Biochemist: The target is an antibiotic biosynthesis monooxygenase from Arcobacteraceae.

Target sequence: MHIVLRKFKVEKGFLKKLSEKFLNDSDIQKADGFIKMEFFSNEKKVDFDTGILKIYWESKDSFSKWKKSPDHVEGHKDNKGLPKEVVDITIESYEFVAERIKG

Starting nanobody, numbered sequentially like the target: QVQLVESGGGLVQPGGRLRLSCAASGFIRLIGEMQWYRQSPGTERELVAAIILGIGDTDYGDSVKGRFTISRDNAKTTVYLEMNSLKPEDTATYYCSADTSFPYYWGRGTQVTVSS

A model of the two together, with the target as the first chain:
Amino acid sequence: MHIVLRKFKVEKGFLKKLSEKFLNDSDIQKADGFIKMEFFSNEKKVDFDTGILKIYWESKDSFSKWKKSPDHVEGHKDNKGLPKEVVDITIESYEFVAERIKG
Amino acid sequence: QVQLVESGGGLVQPGGRLRLSCAASGFIRLIGEMQWYRQSPGTERELVAAIILGIGDTDYGDSVKGRFTISRDNAKTTVYLEMNSLKPEDTATYYCSADTSFPYYWGRGTQVTVSS
């Protein structure tokens, strides 16, 4: 299982709008090997908020196939440009190793 | 808000080598990943290579794996595509792109032609 994280630094109060933009993407929801998408927030800083978009893929190959797909490329053509409220973006990826679940 | 300028394309014989460069400017702190795509007439753009700028993880299209290498210079926000063992099938316009999580930004492209 392949995990992609997009970490955002944004102006205070912008995370709700940002999360709605990502969670309304119907094309990725239909992609082969997409498992789920989650959005997390940390609003403890006084000057900015931090958000994390966590995307779960069955495999790295599934994610690679999505990046190569026409639906992915077309989806990015319709964006209205960068929101002024977004200050920093970083991307990380990980392979799932283990979990522990309440028994 | 992000501008991308490709260079290094040209005419080369089969088996030859080329190095493409893509320089990014503008709001470069918002770029998470950069990519090379290519397109031949009558086809859709296909991913050639990608690099996640923060961690250096790479990905390659199946047809170029083992022949092409993507790399970066984060101090200048430049990515490179080293293209070895070039084939006539690699003939295409090569586009640089930047993933900012909203629009992808695209360069104008640079032509690579592989013929004898």
């Amino acid at each position: 299982m392949h995990i992609v994280l997009r970490k955002f630094k944004v102006e205070k109060g912008f995370l709700k709008k940002l999360s709605e933009k990502f969670l309304n993407d119907s094309d990725i929801q239909k992609a082969d090997g997409f498992i789920k998408m989650e959005f997390f927030s940390n609003e403890k800083k006084v000057d900015f908020d931090t958000g994390i978009l966590k995307i779960y893929w069955e495999s790295k190959d599934s994610f690679s196939k999505w990046k190569k797909s026409p639906d992915h490329v077309e989806g990015h053509k319709d964006n209205k440009g960068l929101p002024k409220e977004v200050v920093d973006i970083t991307i990380e990826s990980y392979e799932f190793v283990a979990e522990r679940i309440k028994g | 808000q992000v501008q991308l300028v490709e260079s290094g394309g040209g005419l080369v014989q089969p088996g030859g080598r080329l190095r493409l460069s893509c320089a990014a400017s503008g709001f470069i702190r918002l770029i998470g990943e950069m990519q090379w795509y290519r397109q031949s007439p009558g086809t859709e753009r296909e991913l050639v290579a990608a690099i996640i700028l923060g961690i250096g993880d790479t990905d390659y299209g199946d047809s170029v794996k083992g022949r092409f290498t993507i790399s970066r210079d984060n101090a200048k926000t430049t990515v490179y595509l080293e293209m070895n063992s070039l084939k006539p099938e690699d003939t295409a316009t090569y586009y640089c792109s930047a993933d900012t999580s909203f629009p992808y930004y695209w360069g104008r492209g640079t032509q690579v032609t592989v013929s004898s």

Structural biologist: All structures and binding outcomes here are computed predictions, not assay measurements.

Biochemist: What happens on changing the binder's serine 101 to valine and tyrosine 104 to glutamine, both in CDR3?

Structural biologist: The variant is expected to be a much weaker binder than the start, with no reliable pose. Ser101 hydrogen-bonds to target Arg6, which valine's side chain cannot do, and Tyr104 lies against target His72 and His76. Either loss could matter.

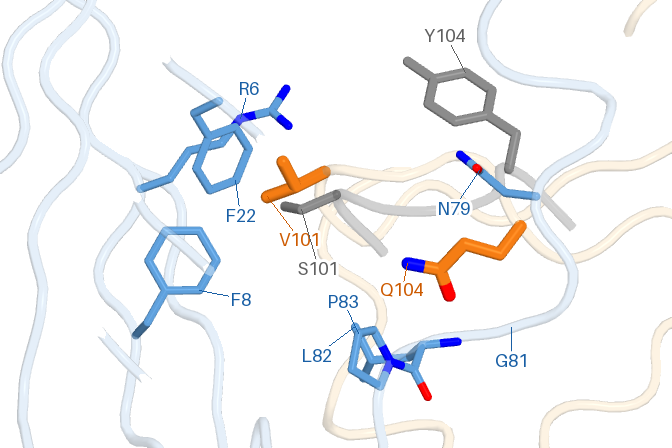
Changes at 101 and 104 near target Arg6, Phe8 and Phe22, with old side chains gray, new ones orange and target residues blue. Dashes in these pictures mark polar contacts in a single prediction; a bond that most other predictions lack is treated as absent in the text.

Biochemist: And aspartate 99 to threonine, also in CDR3, with tyrosine 104 to asparagine?

Structural biologist: This is predicted to destabilize the complex greatly. The pose is uncertain, but threonine lacks the charge for Asp99's salt bridge to target Arg6, and asparagine has no ring to offer the target's histidines.

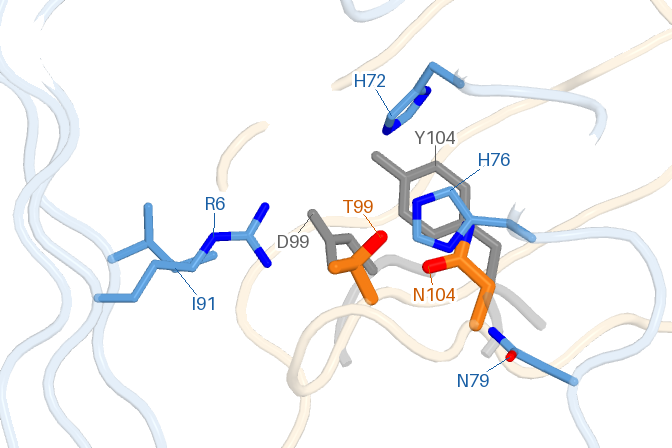
Changes at 99 and 104 with target Arg6, His72 and His76.

Biochemist: What about threonine 58 to aspartate in CDR2, with phenylalanine 102 to arginine in CDR3?

Structural biologist: A weaker binder is expected, without a dependable placement. Thr58 only grazes target Lys60, whereas Phe102 nestles among target Phe8, Leu18, Leu82, Pro83 and Val86, a greasy pocket that probably disfavors charge.

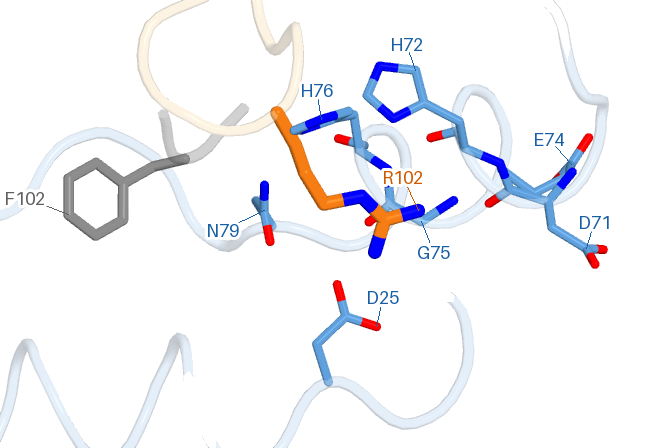
Arg102, overlaid on the earlier pose, with target Asp25, His72 and His76.

Biochemist: Suppose the only change is phenylalanine 102 to aspartate.

Structural biologist: That alone is predicted to destabilize the complex severely. No trustworthy pose emerges; presumably a small carboxylate can neither fill the pocket nor tolerate burial.

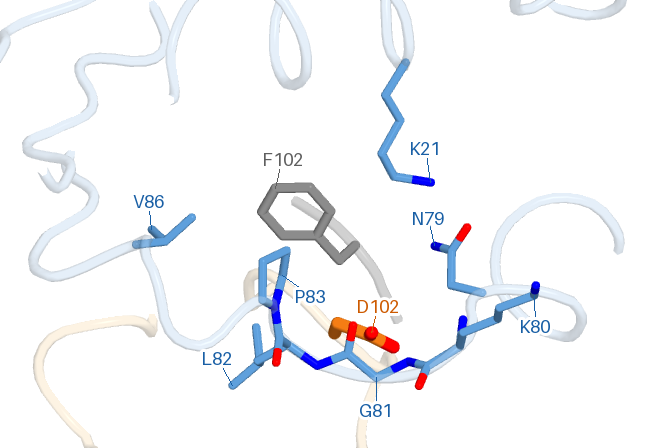
Asp102, overlaid on the earlier pose, with target Lys21, Leu82 and Pro83.

Biochemist: How about aspartate 99 to arginine and threonine 100 to glutamate in CDR3?

Structural biologist: Expect a far weaker binder. The geometry is unresolved, but the changes could put a positive charge beside target Arg6 and a negative one against target Leu82, where Thr100 rests.

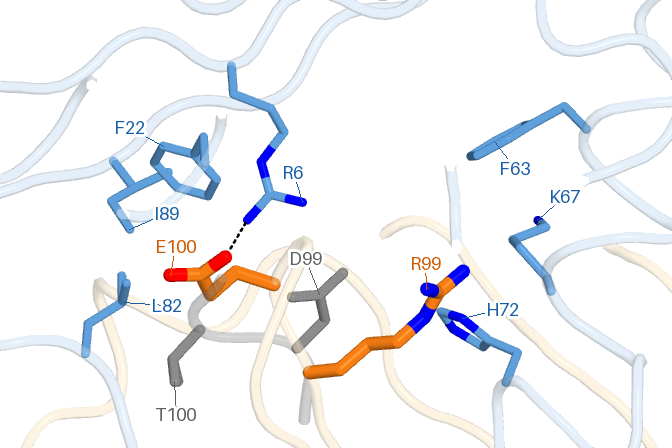
Changes at 99 and 100 with target Arg6 and Leu82.

Biochemist: And aspartate 99 to tyrosine with serine 101 to leucine?

Structural biologist: The pair is predicted to destabilize the complex heavily, leaving its arrangement unclear. Both polar partners of target Arg6 give way to bulkier groups, which may also crowd target Phe8 and Phe22.

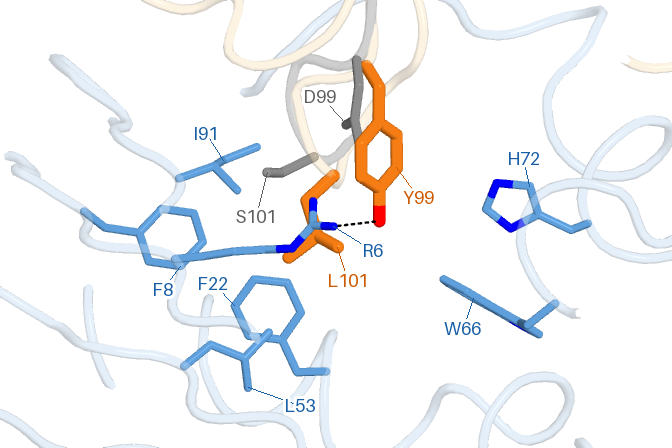
Changes at 99 and 101 with target Arg6, Phe8 and Phe22.

Biochemist: What follows from isoleucine 55 to threonine in CDR2, plus aspartate 99 to serine?

Structural biologist: A much weaker binder is expected, again without a settled pose. Ile55 leans on target Glu92, and serine cannot replace the salt bridge to target Arg6. Asp99 looks important, though it never changes alone.

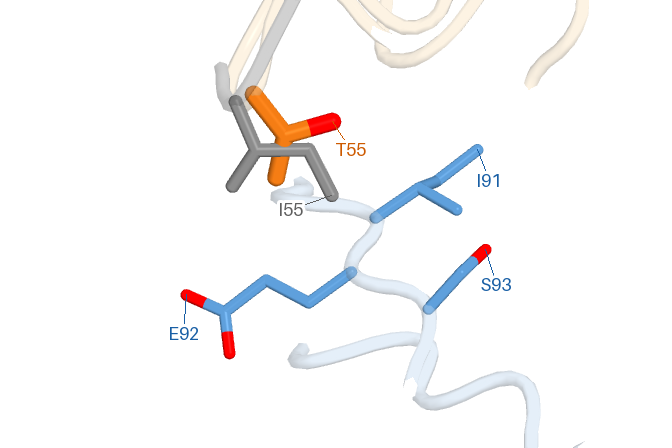
The change at 55 with target Ile91, Glu92 and Ser93.

Biochemist: In CDR1, what of arginine 29 to glutamate and glycine 32 to methionine?

Structural biologist: They are predicted to destabilize the complex sharply. With no credible pose, I can only infer why: Arg29 pairs with target Asp88, which glutamate would repel, and methionine adds bulk near target Ile91.

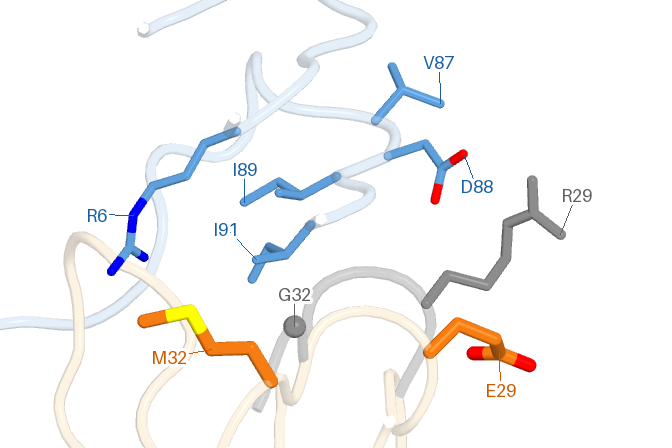
Changes at 29 and 32 with target Asp88, Ile89 and Ile91.

Biochemist: And leucine 30 to tyrosine in CDR1, with isoleucine 55 to leucine?

Structural biologist: This variant is expected to be a weaker binder, its placement doubtful. Leu30 fits against target Leu82 and Val86 through Ile89, where tyrosine may be too large, although the reshaped side chain at 55 could contribute. The start remains the current lead.

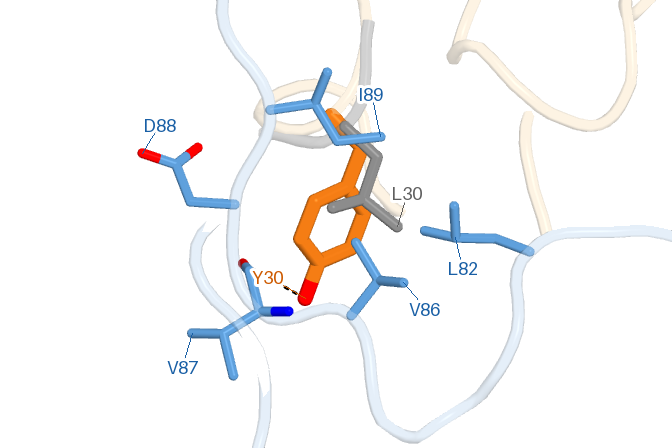
The change at 30 with target Leu82, Val86 and Ile89.

Biochemist: What about isoleucine 52 to glutamine in CDR2 and proline 103 to alanine in CDR3?

Structural biologist: Together they are predicted to stabilize the complex, and this becomes the current lead. Gln52 keeps isoleucine's contact with target Ile91, reaches Glu92 and hydrogen-bonds to the side chain and backbone of target Ser93, while binder Asp57 loses its bond there. Position 103 hardly meets the target either way, but losing proline may relax the loop, so the credit cannot be assigned.

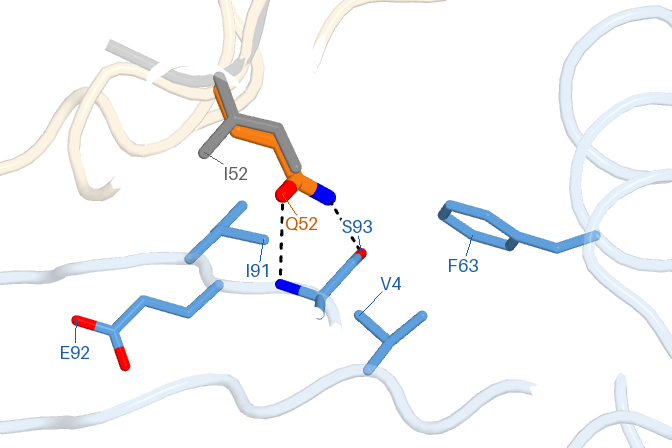
Gln52 with target Ile91, Glu92 and Ser93.

Biochemist: From there, glutamate 33 to tyrosine in CDR1?

Structural biologist: That is expected to give a weaker binder. The ring lies against target Phe63, Lys67 and Ile91 but gives up the salt bridge to Lys67. Binder Asp99 picks up that lysine while several hydrogen bonds elsewhere are exchanged, apparently without compensating.

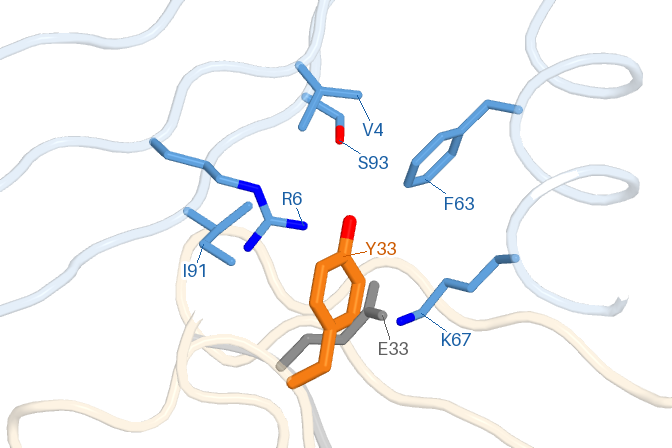
Tyr33 with target Phe63, Lys67 and Ile91.

Biochemist: And phenylalanine 102 to tryptophan?

Structural biologist: It is predicted to destabilize the complex. Tryptophan gains target Phe14 and hydrogen bonds with target Lys21 and Gly81, but leaves Phe8, Phe22, Val86 and Ile89. The larger ring seems unable to sit as deeply.

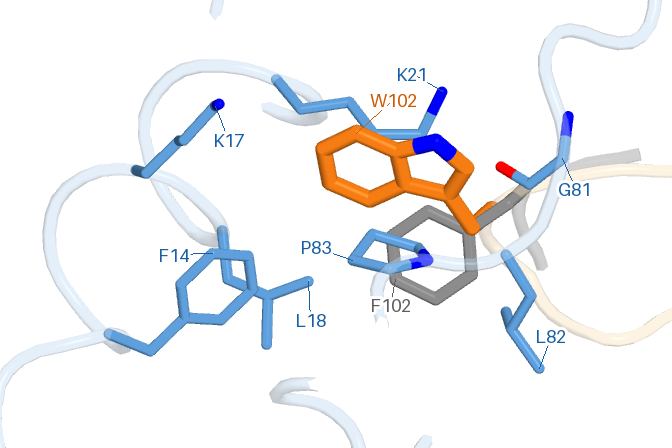
Trp102 with target Phe14, Leu18, Lys21 and Gly81.

Biochemist: What if a step takes glutamine 52 to isoleucine again, with glycine 54 to serine in CDR2?

Structural biologist: Predicted stability is about the same, so the current lead stays. Ile52 gives up the bonds to target Ser93, but binder Asp57 regains one, and Ser54 bonds to the backbone of target Ile91. These may offset each other.

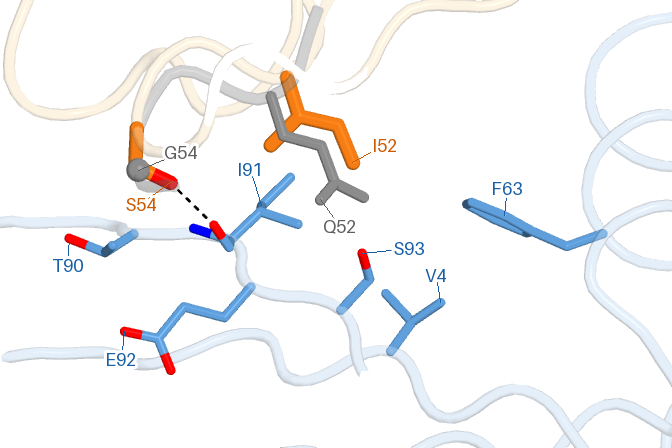
Changes at 52 and 54 with target Ile91, Glu92 and Ser93.

Biochemist: How does isoleucine 55 to aspartate fare?

Structural biologist: It is expected to be a stronger binder and becomes the current lead. Aspartate still touches target Glu92 and adds a hydrogen bond to the backbone of target Ser93, which binder Gln52 relinquishes. Binder Gly54 also pairs backbone to backbone with target Ile91. Better anchoring to this strand plausibly outweighs the nearby like charge.

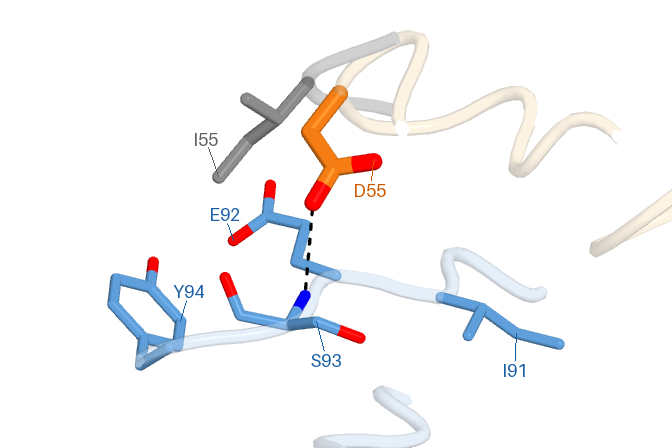
Asp55 with target Ile91, Glu92 and Ser93.

Biochemist: Now glycine 54 to serine by itself?

Structural biologist: Predicted binding is essentially unchanged. The backbone bond to target Ile91 is traded for a hydrogen bond to target Glu92, seemingly an even exchange, and glycine stays.

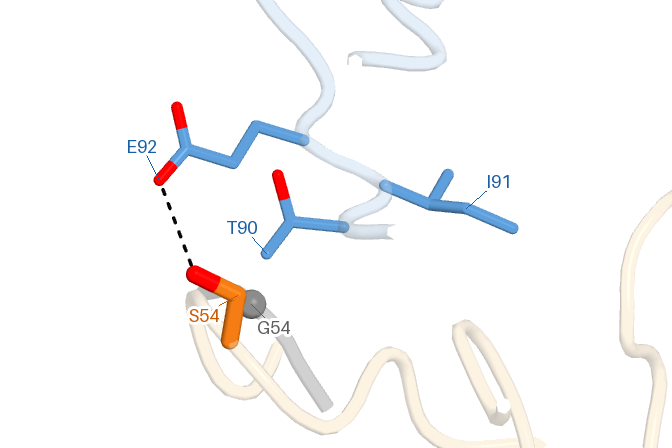
Ser54 with target Thr90, Ile91 and Glu92.

Biochemist: What about leucine 30 to alanine and glutamine 35 to isoleucine, both in CDR1?

Structural biologist: This step is predicted to stabilize the complex, and both changes enter the current lead. Ala30 keeps target Leu82 and Ile89, while binder Phe27 takes over target Val86 and Val87, perhaps using the vacated room. Neither residue at 35 steadily touches the target, so any effect there is probably indirect, and the two changes cannot be separated.

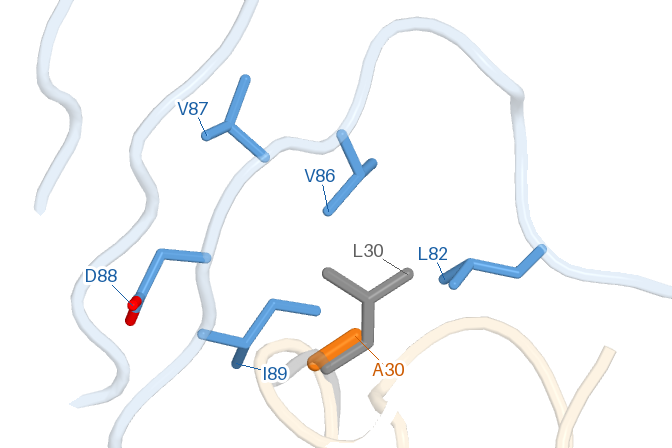
Ala30 with target Leu82, Val86, Val87 and Ile89.

Biochemist: And leucine 53 to isoleucine in CDR2, with phenylalanine 102 to tyrosine?

Structural biologist: The result is expected to be a weaker binder. Tyr102 keeps target Leu18, Lys21 and Pro83 but loses Phe8, Leu82, Val86 and Ile89, suggesting its hydroxyl resists burial. Position 53 loses its faint contact with target Ile91, and Gly54's backbone bond disappears, so CDR2 may share the cost.

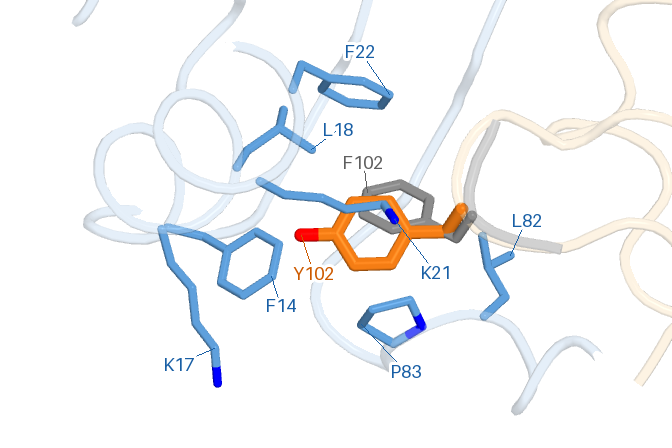
Tyr102 with target Leu18, Lys21 and Pro83.

Biochemist: What does aspartate 55 to threonine do?

Structural biologist: It is predicted to destabilize the complex greatly. Threonine still touches target Glu92, but the backbone bond to target Ser93 goes, as does Gly54's to target Ile91. Polarity alone appears insufficient; aspartate's shape and charge may be what secure the loop.

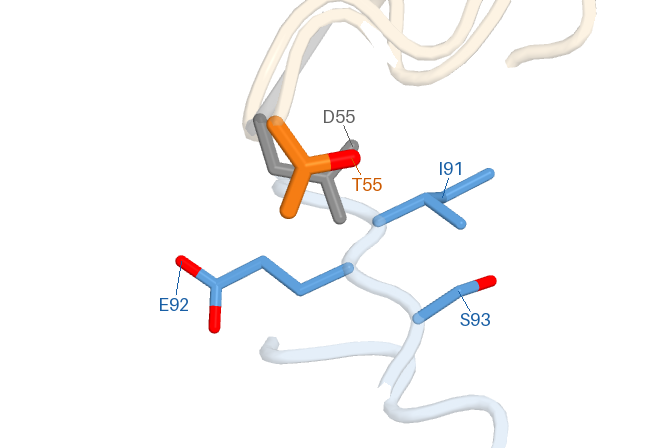
Thr55 with target Ile91, Glu92 and Ser93.

Biochemist: And phenylalanine 102 to valine?

Structural biologist: Valine is expected to make a weaker binder. It touches target Lys21, Phe22 and Pro83 but misses Phe8, Leu18, Leu82, Val86 and Ile89. Though hydrophobic, it is probably too small.

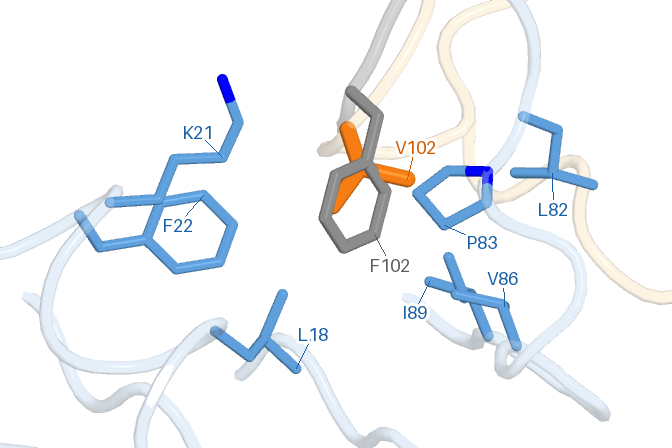
Val102 with target Lys21, Phe22 and Pro83.

Biochemist: Which design comes out best overall?

Structural biologist: The one carrying Ala30, Ile35, Gln52, Asp55 and Ala103. It has a confidently modelled interface and is expected to be a much stronger binder than the start.

Final sequence: QVQLVESGGGLVQPGGRLRLSCAASGFIRAIGEMIWYRQSPGTERELVAAIQLGDGDTDYGDSVKGRFTISRDNAKTTVYLEMNSLKPEDTATYYCSADTSFAYYWGRGTQVTVSS

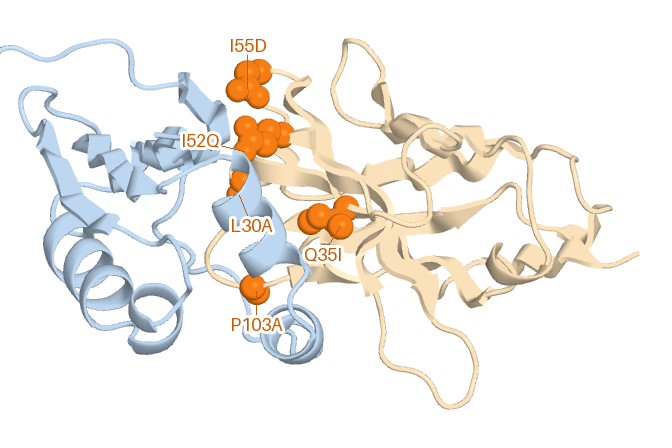
The final complex, target pale blue and binder pale orange, with side chains that differ from the start as orange spheres.

Biochemist: So what does this target want from a binder?

Structural biologist: The predictions favor phenylalanine at binder position 102, filling the pocket around target Phe8, Leu18 and Leu82, and aspartate at 55, bonding to the backbone of target Ser93. They also favor glutamate at 33, opposite target Lys67. Single changes support all three.

Paired changes suggest keeping binder Asp99 and Ser101 on target Arg6, Tyr104 by target His76 and Arg29 against target Asp88. A small residue at 30 and glutamine at 52 fit well, though neither is isolated, and 54 accepts glycine or serine.

The predictions argue against charged, larger or smaller replacements at 102, threonine at 55, and probably bulk at 30. New contacts that come at the expense of the pocket or a salt bridge are not expected to pay off.